# Substitutions in a minibinder against a thioredoxin domain-containing protein

The target is a thioredoxin domain-containing protein from Sphingomonadales.

Target sequence: MRGKLAFAALAVLASAAGAAPKTAVGWNHVVNLGADGSHVLGNPAATVKLTEYISYTCPACARFTAESEGPLRIGYLTTGKVSVEVRHLLRDPIDLTVAMLANCGPKDKFFLNHTAFMRSQATWIKPLGSASAAQRSRWTTGSLVQRNRAIASDFRLYAVMQSRGYDRITADKCLADQALAQRLGNQAKQGYSMGIRSTPAFTINGKLLDDTSTWAELRPQLDASM

Starting binder sequence: MKFFKGGKYRDLYAFSLTDNSVMLFLSRKGSDERIPFFVKRSEFSEELGAEIAEKADSLPDPDFASLEEILEAVKKKYKL

Here is the predicted structure of the unmutated complex.
């Protein structure tokens, strides 16, 4: 009798392991990949699919992250009705380097890496304001890995990655990833092909929202879609 | 990054996205606006960059589709 129940329980667990988490700690910890390797946080069956189109060098994106992260996590993701996807709109070479670092490692590290870069933007972006022509040239010439290493060094991005638990060797492997850079470029092309011209921009269930760049502007539209 | 002056309203920047792909940024003078698109590195030249910048500046408010059309027309002209 105990052996038959153990076999049945094991079969049920194996079946459940092939599907979305049913007994999960919470949707805040569920990450899946979207088109071109984007990251989706929350219930994969959520009926309200929010997509954020962002740039790491955009001040408004950093402000949005600071305003929205807590409320989205506590009041929306936990319901299982809302999922949040982040897609990249690459606007400059520094944005590309930061995006490649944020995408470093397992998919479930992305949102913490993303938040780390957005919350510290005002600090790491400072060298842009005083950059010489020679420094700017190092950010735009040479191979992918040469440009990325120059940017990561000059903007102290390795320190942000170290705070996230990545050593220099691991970060440099991500900065050398040609396929990752191409996938990020594909995300940017998709975003611009939808008519997105500035960041942050948002879709709910694939529909581009007009005149929305702050949490205060997004939240009522998100609530209305629930 | 190579800089191509477009004219009155816009400039074009180009840099490698990967070792085989070049990303182009169309910027508007006095704005944070950035419109990226990309071409194969083997297809990119100084002449291509300069002509894209010039044609894009002739559009008062280009969208991504308009810029892709300019890119395809210029590539066809240079047999790319």
């Amino acid at each position: 009798m105990r052996g038959k129940l153990a076999f049945a329980a094991l079969a049920v667990l194996a079946s459940a392991a092939g599907a979305a988490p049913k007994t999960a700690v919470g949707w805040n910890h569920v990450v899946n990949l979207g088109a071109d390797g984007s990251h989706v946080l929350g219930n994969p069956a959520a009926t309200v699919k929010l997509t954020e189109y962002i740039s790491y060098t955009c001040p408004a994106c950093a402000r949005f992250t600071a305003e929205s992260e807590g409320p989205l996590r506590i009041g929306y993701l936990t319901t299982g009705k809302v999922s949040v996807e982040v897609r990249h709109l690459l606007r400059d070479p520094i944005d590309l380097t930061v995006a490649m670092l944020a995408n470093c490692g397992p998919k479930d590290k992305f949102f913490l890496n993303h938040t780390a870069f957005m919350r510290s933007q005002a600090t790491w972006i400072k060298p842009l304001g005083s950059a010489s022509a020679a420094q700017r040239s190092r950010w735009t010439t040479g191979s992918l890995v040469q440009r990325n290493r120059a940017i990561a060094s000059d903007f102290r991005l390795y320190a942000v990655m170290q705070s996230r638990g990545y050593d220099r060797i691991t970060a440099d492997k991500c900065l050398a990833d040609q396929a990752l850079a191409q996938r990020l470029g594909n995300q940017a092309k998709q975003g611009y092909s939808m008519g997105i011209r500035s960041t942050p921009a948002f879709t709910i269930n694939g529909k581009l929202l007009d005149d929305t760049s702050t949490w205060a502007e997004l939240r009522p539209q998100l609530d209305a879609s629930m | 990054m190579k800089f191509f002056k477009g004219g009155k309203y816009r400039d074009l920047y180009a840099f490698s996205l990967t070792d085989n792909s070049v990303m182009l940024f169309l910027s508007r003078k006095g704005s944070d606006e950035r419109i990226p698109f990309f071409v194969k590195r083997s297809e990119f030249s100084e002449e291509l960059g300069a002509e894209i910048a010039e044609k894009a500046d002739s559009l008062p408010d280009p969208d991504f589709a308009s810029l892709e059309e300019i890119l395809e027309a210029v590539k066809k002209k240079y047999k790319l």

All structures and outcomes here are computed predictions, and none has been checked in the laboratory.

## E68W

What happens when E68W puts a tryptophan in the binder's second helix?

The design ranks higher than the start and becomes the baseline. The glutamate's salt bridge with target K189 goes, and the tryptophan finds no lasting partner. Elsewhere, binder Y13 and F15 gain contacts with target R91, binder F25 trades target L90 for Y192, and some packing on target Q178 and Q182 is lost. Any benefit therefore seems indirect.

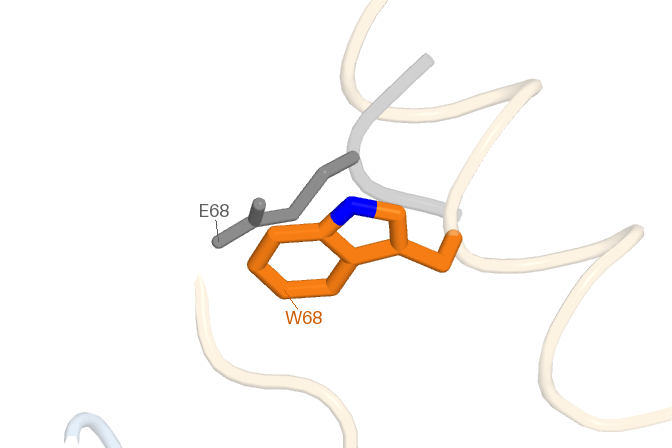
E68W, with the old side chain in gray overlaid on the new pose and the new one in orange; target residues, blue in close-ups, are too distant to appear. The close-ups each come from a single predicted structure, whose polar contacts are dashed; the description keeps to bonds found in a majority of the models.

## S16P

How does a proline in the binder's second strand, S16P, fare?

Predicted affinity falls, so serine stays. Serine only grazes target L96 and R147, whereas proline rests against target T140 and R147, with a backbone hydrogen bond to the latter. Despite this added contact, proline may strain the strand, since it restricts the backbone and lacks an amide hydrogen.

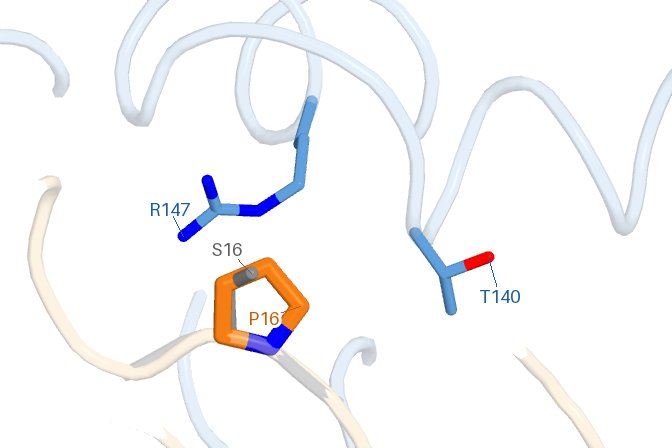
S16P with target T140 and R147.

## M23F

What does M23F, an aromatic substitution in the third strand, do?

It gives a poorer predicted binder and is dropped. Methionine lies against target L90; phenylalanine keeps that contact and also reaches target G185, A188 and K189. Touching more residues need not mean fitting better, and the rigid ring may suit this space less well than a flexible chain.

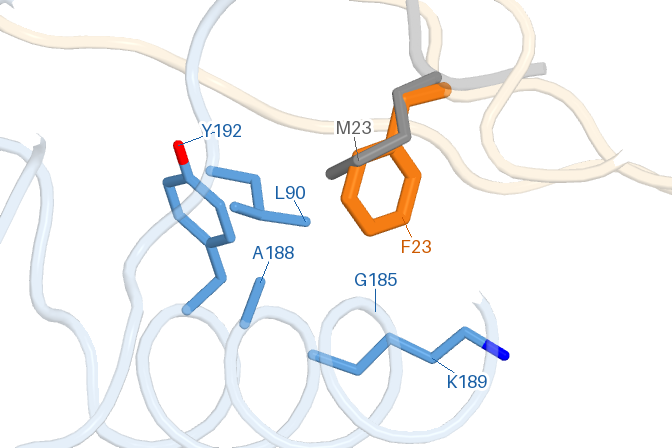
M23F with target L90, G185, A188, K189 and Y192.

## F38L

Can leucine stand in for phenylalanine in the fourth strand, as F38L?

The variant ranks lower, and the baseline stands. Binder F38 leans on target K189, while leucine holds no consistent contact. A lysine's long hydrocarbon stem offers a packing surface, which the smaller side chain probably struggles to reach.

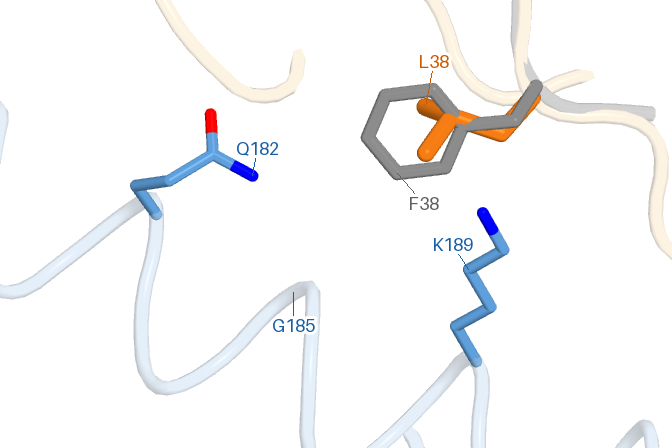
F38L with target Q182, G185 and K189.

## F15N

What follows when F15N places a polar amide in the second strand?

Predicted affinity falls sharply, and the substitution is discarded. In the baseline, binder F15 spans target R91, D92, P93 and L96. With asparagine the binder cannot be placed reliably, so its contacts are unknown. The likely cause is the loss of a broad nonpolar face against the target's proline and leucine.

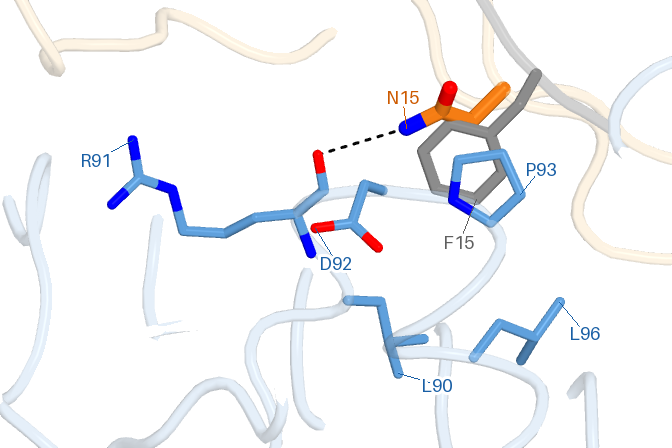
F15N with target L90, R91, D92, P93 and L96.

## D19E

Does it matter if D19E lengthens an acidic loop residue by one carbon?

The design ranks lower, so aspartate remains. Both residues touch target S143 and Q178, and both hydrogen-bond to Q178 and the target's L144 backbone. With glutamate, however, the bond from the binder's backbone to Q178 disappears, and binder F15 loses target L96. The extra length plausibly nudges the loop out of position.

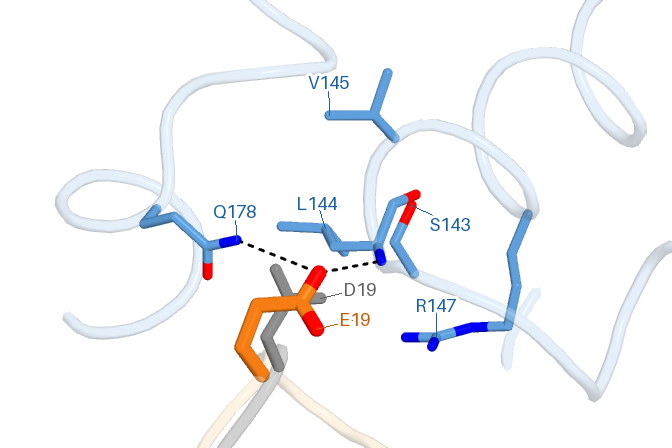
D19E with target S143, L144, V145, R147 and Q178.

## T18D

How does an acid in the second strand, T18D, compare?

It is a poorer predicted binder than the baseline, which is retained. Threonine sits against target A181 and Q182. Aspartate exchanges that packing for a hydrogen bond to Q182, and binder D19 loses touch with target S143. The new bond may not repay the lost packing and the cost of drawing a charge out of water.

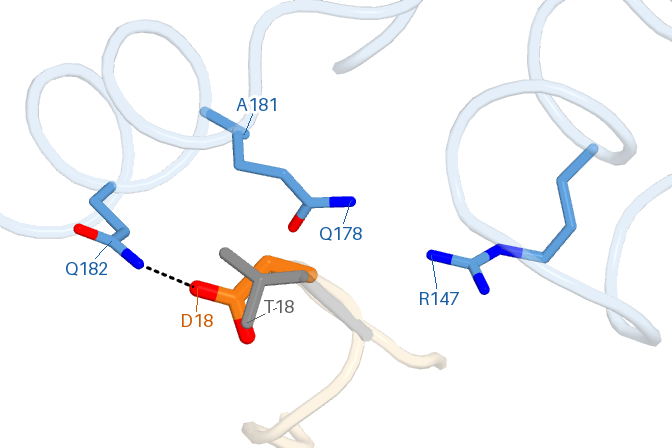
T18D with target R147, Q178, A181 and Q182.

## D32N

What comes of removing a loop charge with D32N?

The ranking is essentially unchanged, and the substitution is not adopted. Aspartate only brushes target R197 and S198, and asparagine is similarly peripheral, adding a faint contact with target R91. This charge appears to matter little.

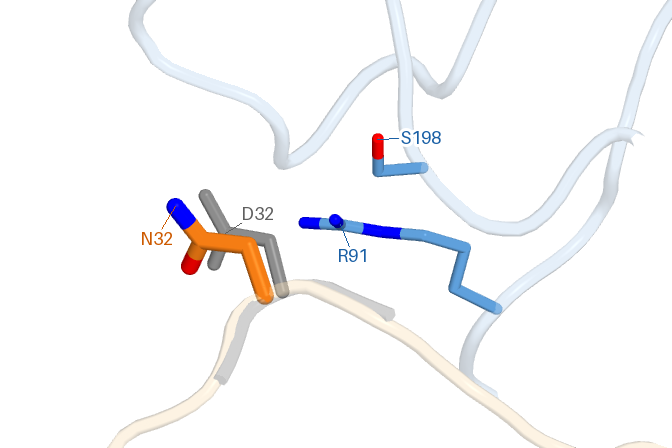
D32N with target R91 and S198.

## L17W

What is the effect of L17W, which enlarges a nonpolar residue in the second strand?

The design ranks far lower, so leucine is kept. Binder L17 nestles against target L96 and G185, while the tryptophan variant yields no trustworthy arrangement of the complex. The indole is probably too bulky for the space between these helical residues.

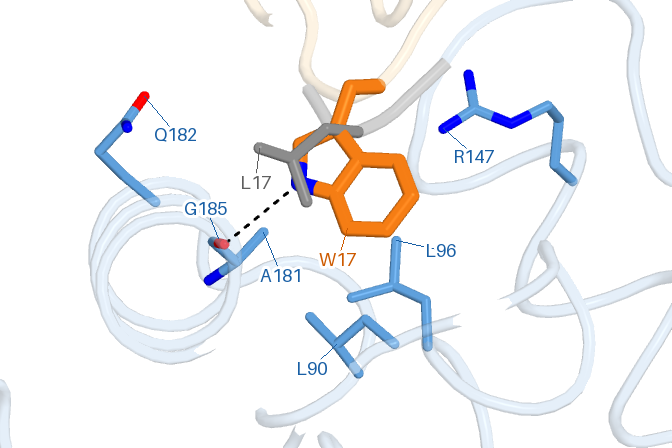
L17W with target L90, L96, R147, A181, Q182 and G185.

## P36G

Where does P36G, a glycine for a proline in the fourth strand, leave the design?

Predicted affinity rises, making E68W/P36G the baseline. Proline presses against target Y192, which glycine scarcely reaches. Binder R34 now packs against that tyrosine, binder F25 regains target L90, and binder S21 hydrogen-bonds to target Q182. Removing the ring may give the strand room and freedom to let other residues settle.

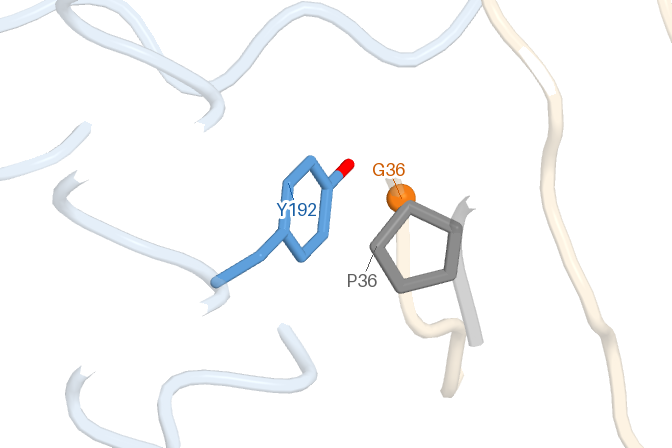
P36G with target Y192.

## W68E

With binder G36 in place, what happens when W68E restores the helix's original glutamate?

The result is a better predicted binder and becomes the baseline, carrying P36G alone. Tryptophan only skims target K189, and glutamate forms no stable contact, not even its original salt bridge. Binder M1 gains packing and a backbone hydrogen bond with target T140, and binder L17 gains target Q182 as binder S21 loses it. Binder R41 also no longer sits near the like charge of target R147.

Local contacts do not explain why opposite substitutions both rank higher. The preference here may depend on the rest of the binder.

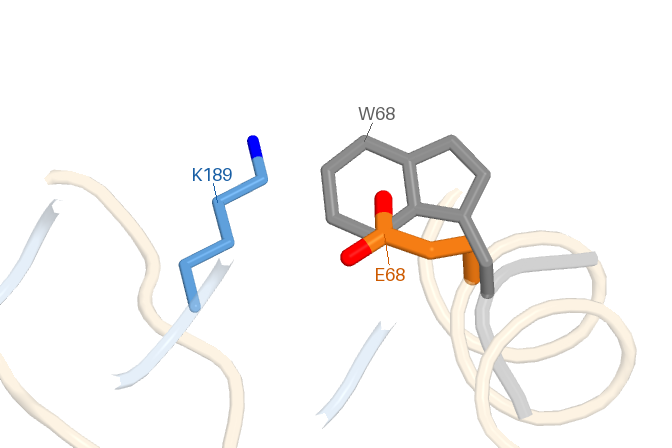
W68E with target K189.

## I35T

How does the fourth strand respond to I35T?

This trial ranks lower and leaves the baseline in place. Isoleucine and threonine both lie against target R197, so the contacts show no clear cause. The smaller threonine may cover less of the arginine's stem.

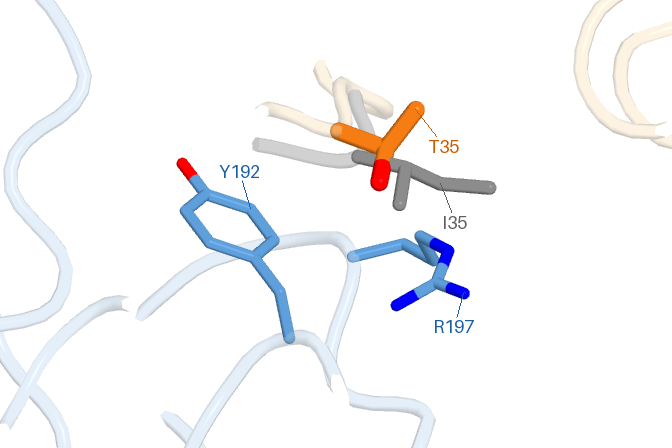
I35T with target Y192 and R197.

## I35V

And what of I35V, which shortens the same side chain but keeps it nonpolar?

Predicted affinity falls here too, and isoleucine stays. Valine still meets target R197, but that arginine's salt bridge passes from binder D61 to E68, and binder F25 loses target L90 and R91. Taken with the threonine result, this suggests that isoleucine's size matters, beyond its nonpolar character.

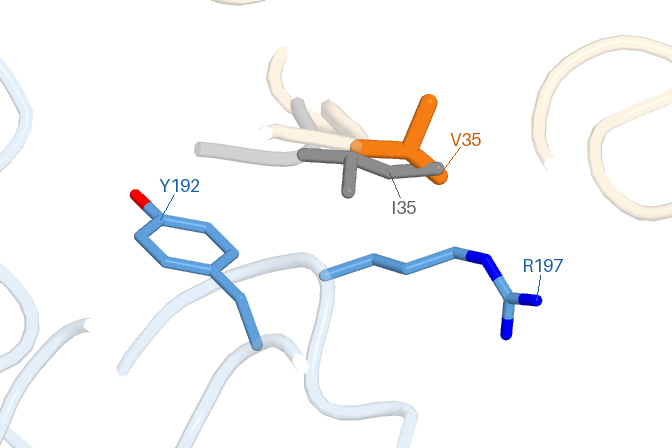
I35V with target Y192 and R197.

## R34V

What changes when R34V removes a positive charge from the fourth strand?

Predicted affinity stays about level, and the baseline keeps arginine. Valine preserves the packing against target R91 and Y192 and the backbone-to-backbone hydrogen bond with target R197. Removing the like charge beside R91 brings no evident gain, so the shared contacts probably count for more than the charge.

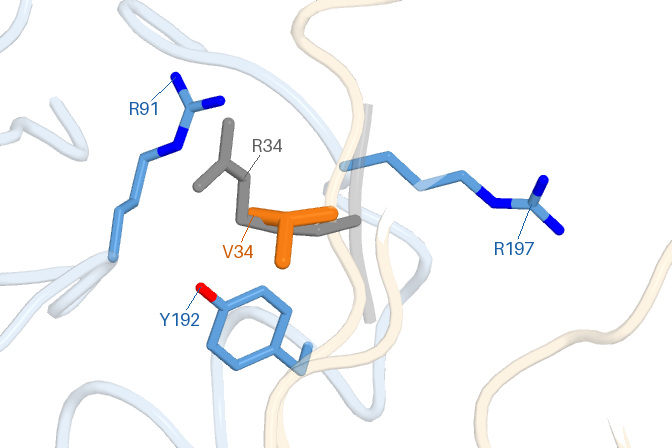
R34V with target R91, Y192 and R197.

## L17I

Does moving a branch point with L17I affect the second strand's fit?

The design ranks about the same and is not carried forward. Leucine fits against target L96, A181, Q182 and G185. Isoleucine makes only light contacts, including target L96, A181 and G185, yet similar size and nonpolar character seem to suffice.

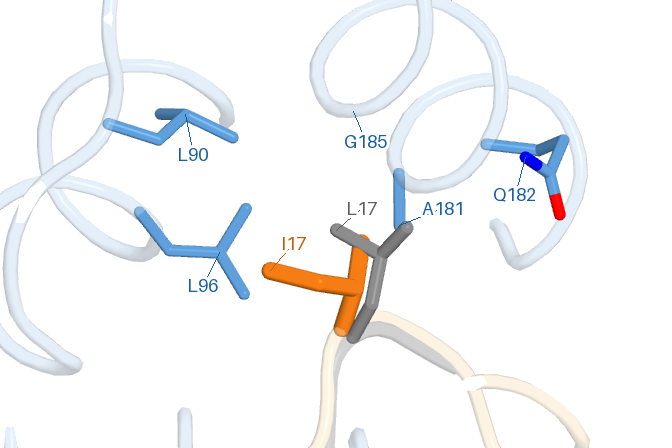
L17I with target L90, L96, A181, Q182 and G185.

## L17N

How does a polar residue at that position, L17N, fare?

It makes a poorer predicted binder, and leucine remains. Asparagine replaces leucine's packing with glancing contacts around target L96, A181 and G185, while binder D61 and P62 lose their bonds to target R197. Since isoleucine also touches lightly without penalty, the likelier problem is an amide in a largely nonpolar site.

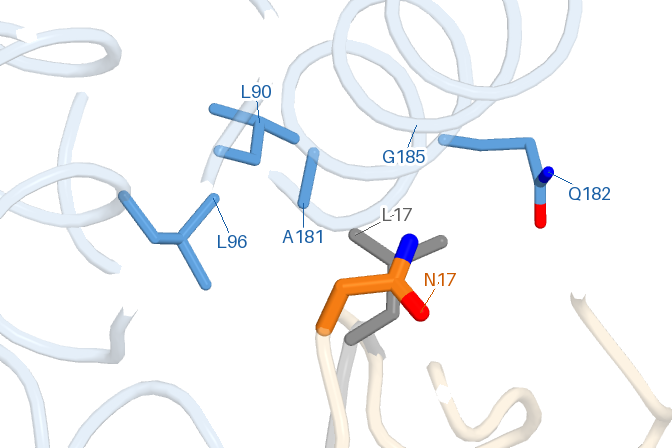
L17N with target L90, L96, A181, Q182 and G185.

## The final design: P36G

The best design overall differs from the start only by P36G. It ranks far higher than the start, and its interface is predicted with confidence.

Final binder sequence: MKFFKGGKYRDLYAFSLTDNSVMLFLSRKGSDERIGFFVKRSEFSEELGAEIAEKADSLPDPDFASLEEILEAVKKKYKL

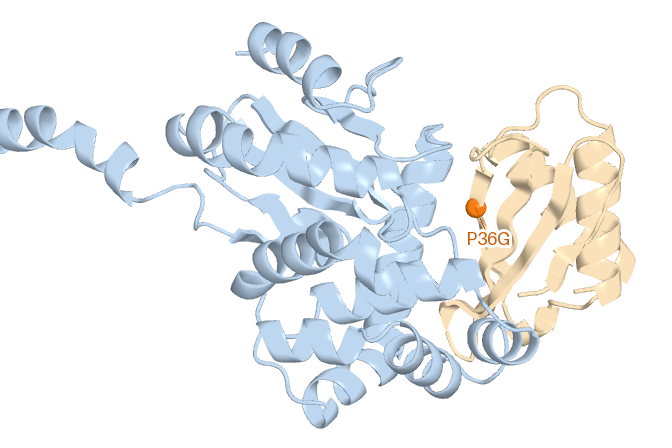
The final complex, with the target in pale blue, the binder in pale orange and the P36G site as orange spheres.

## What does this target want from a binder?

The predictions favor nonpolar side chains of well-matched size on the binder's strands. These are an aromatic F15 against target P93 and L96, leucine or isoleucine at 17 near target L96 and G185, a flexible M23 on target L90, a full-sized I35 on target R197, and F38 on target K189. Binder F25 and F64 also meet target Y192, though neither is varied.

Among polar residues, they favor binder T18 against target A181 and Q182, and the short D19 bonding to target L144 and Q178. Glycine is preferred to proline at binder position 36. Binder positions 32 and 34 tolerate the neutral replacements tried, and glutamate outranks tryptophan at 68 once G36 is present.

The substitutions most strongly disfavored are F15N and L17W. The predictions also argue against asparagine at binder position 17, proline at 16, aspartate at 18, a longer acid at 19, phenylalanine at 23, and smaller side chains at 35 or 38.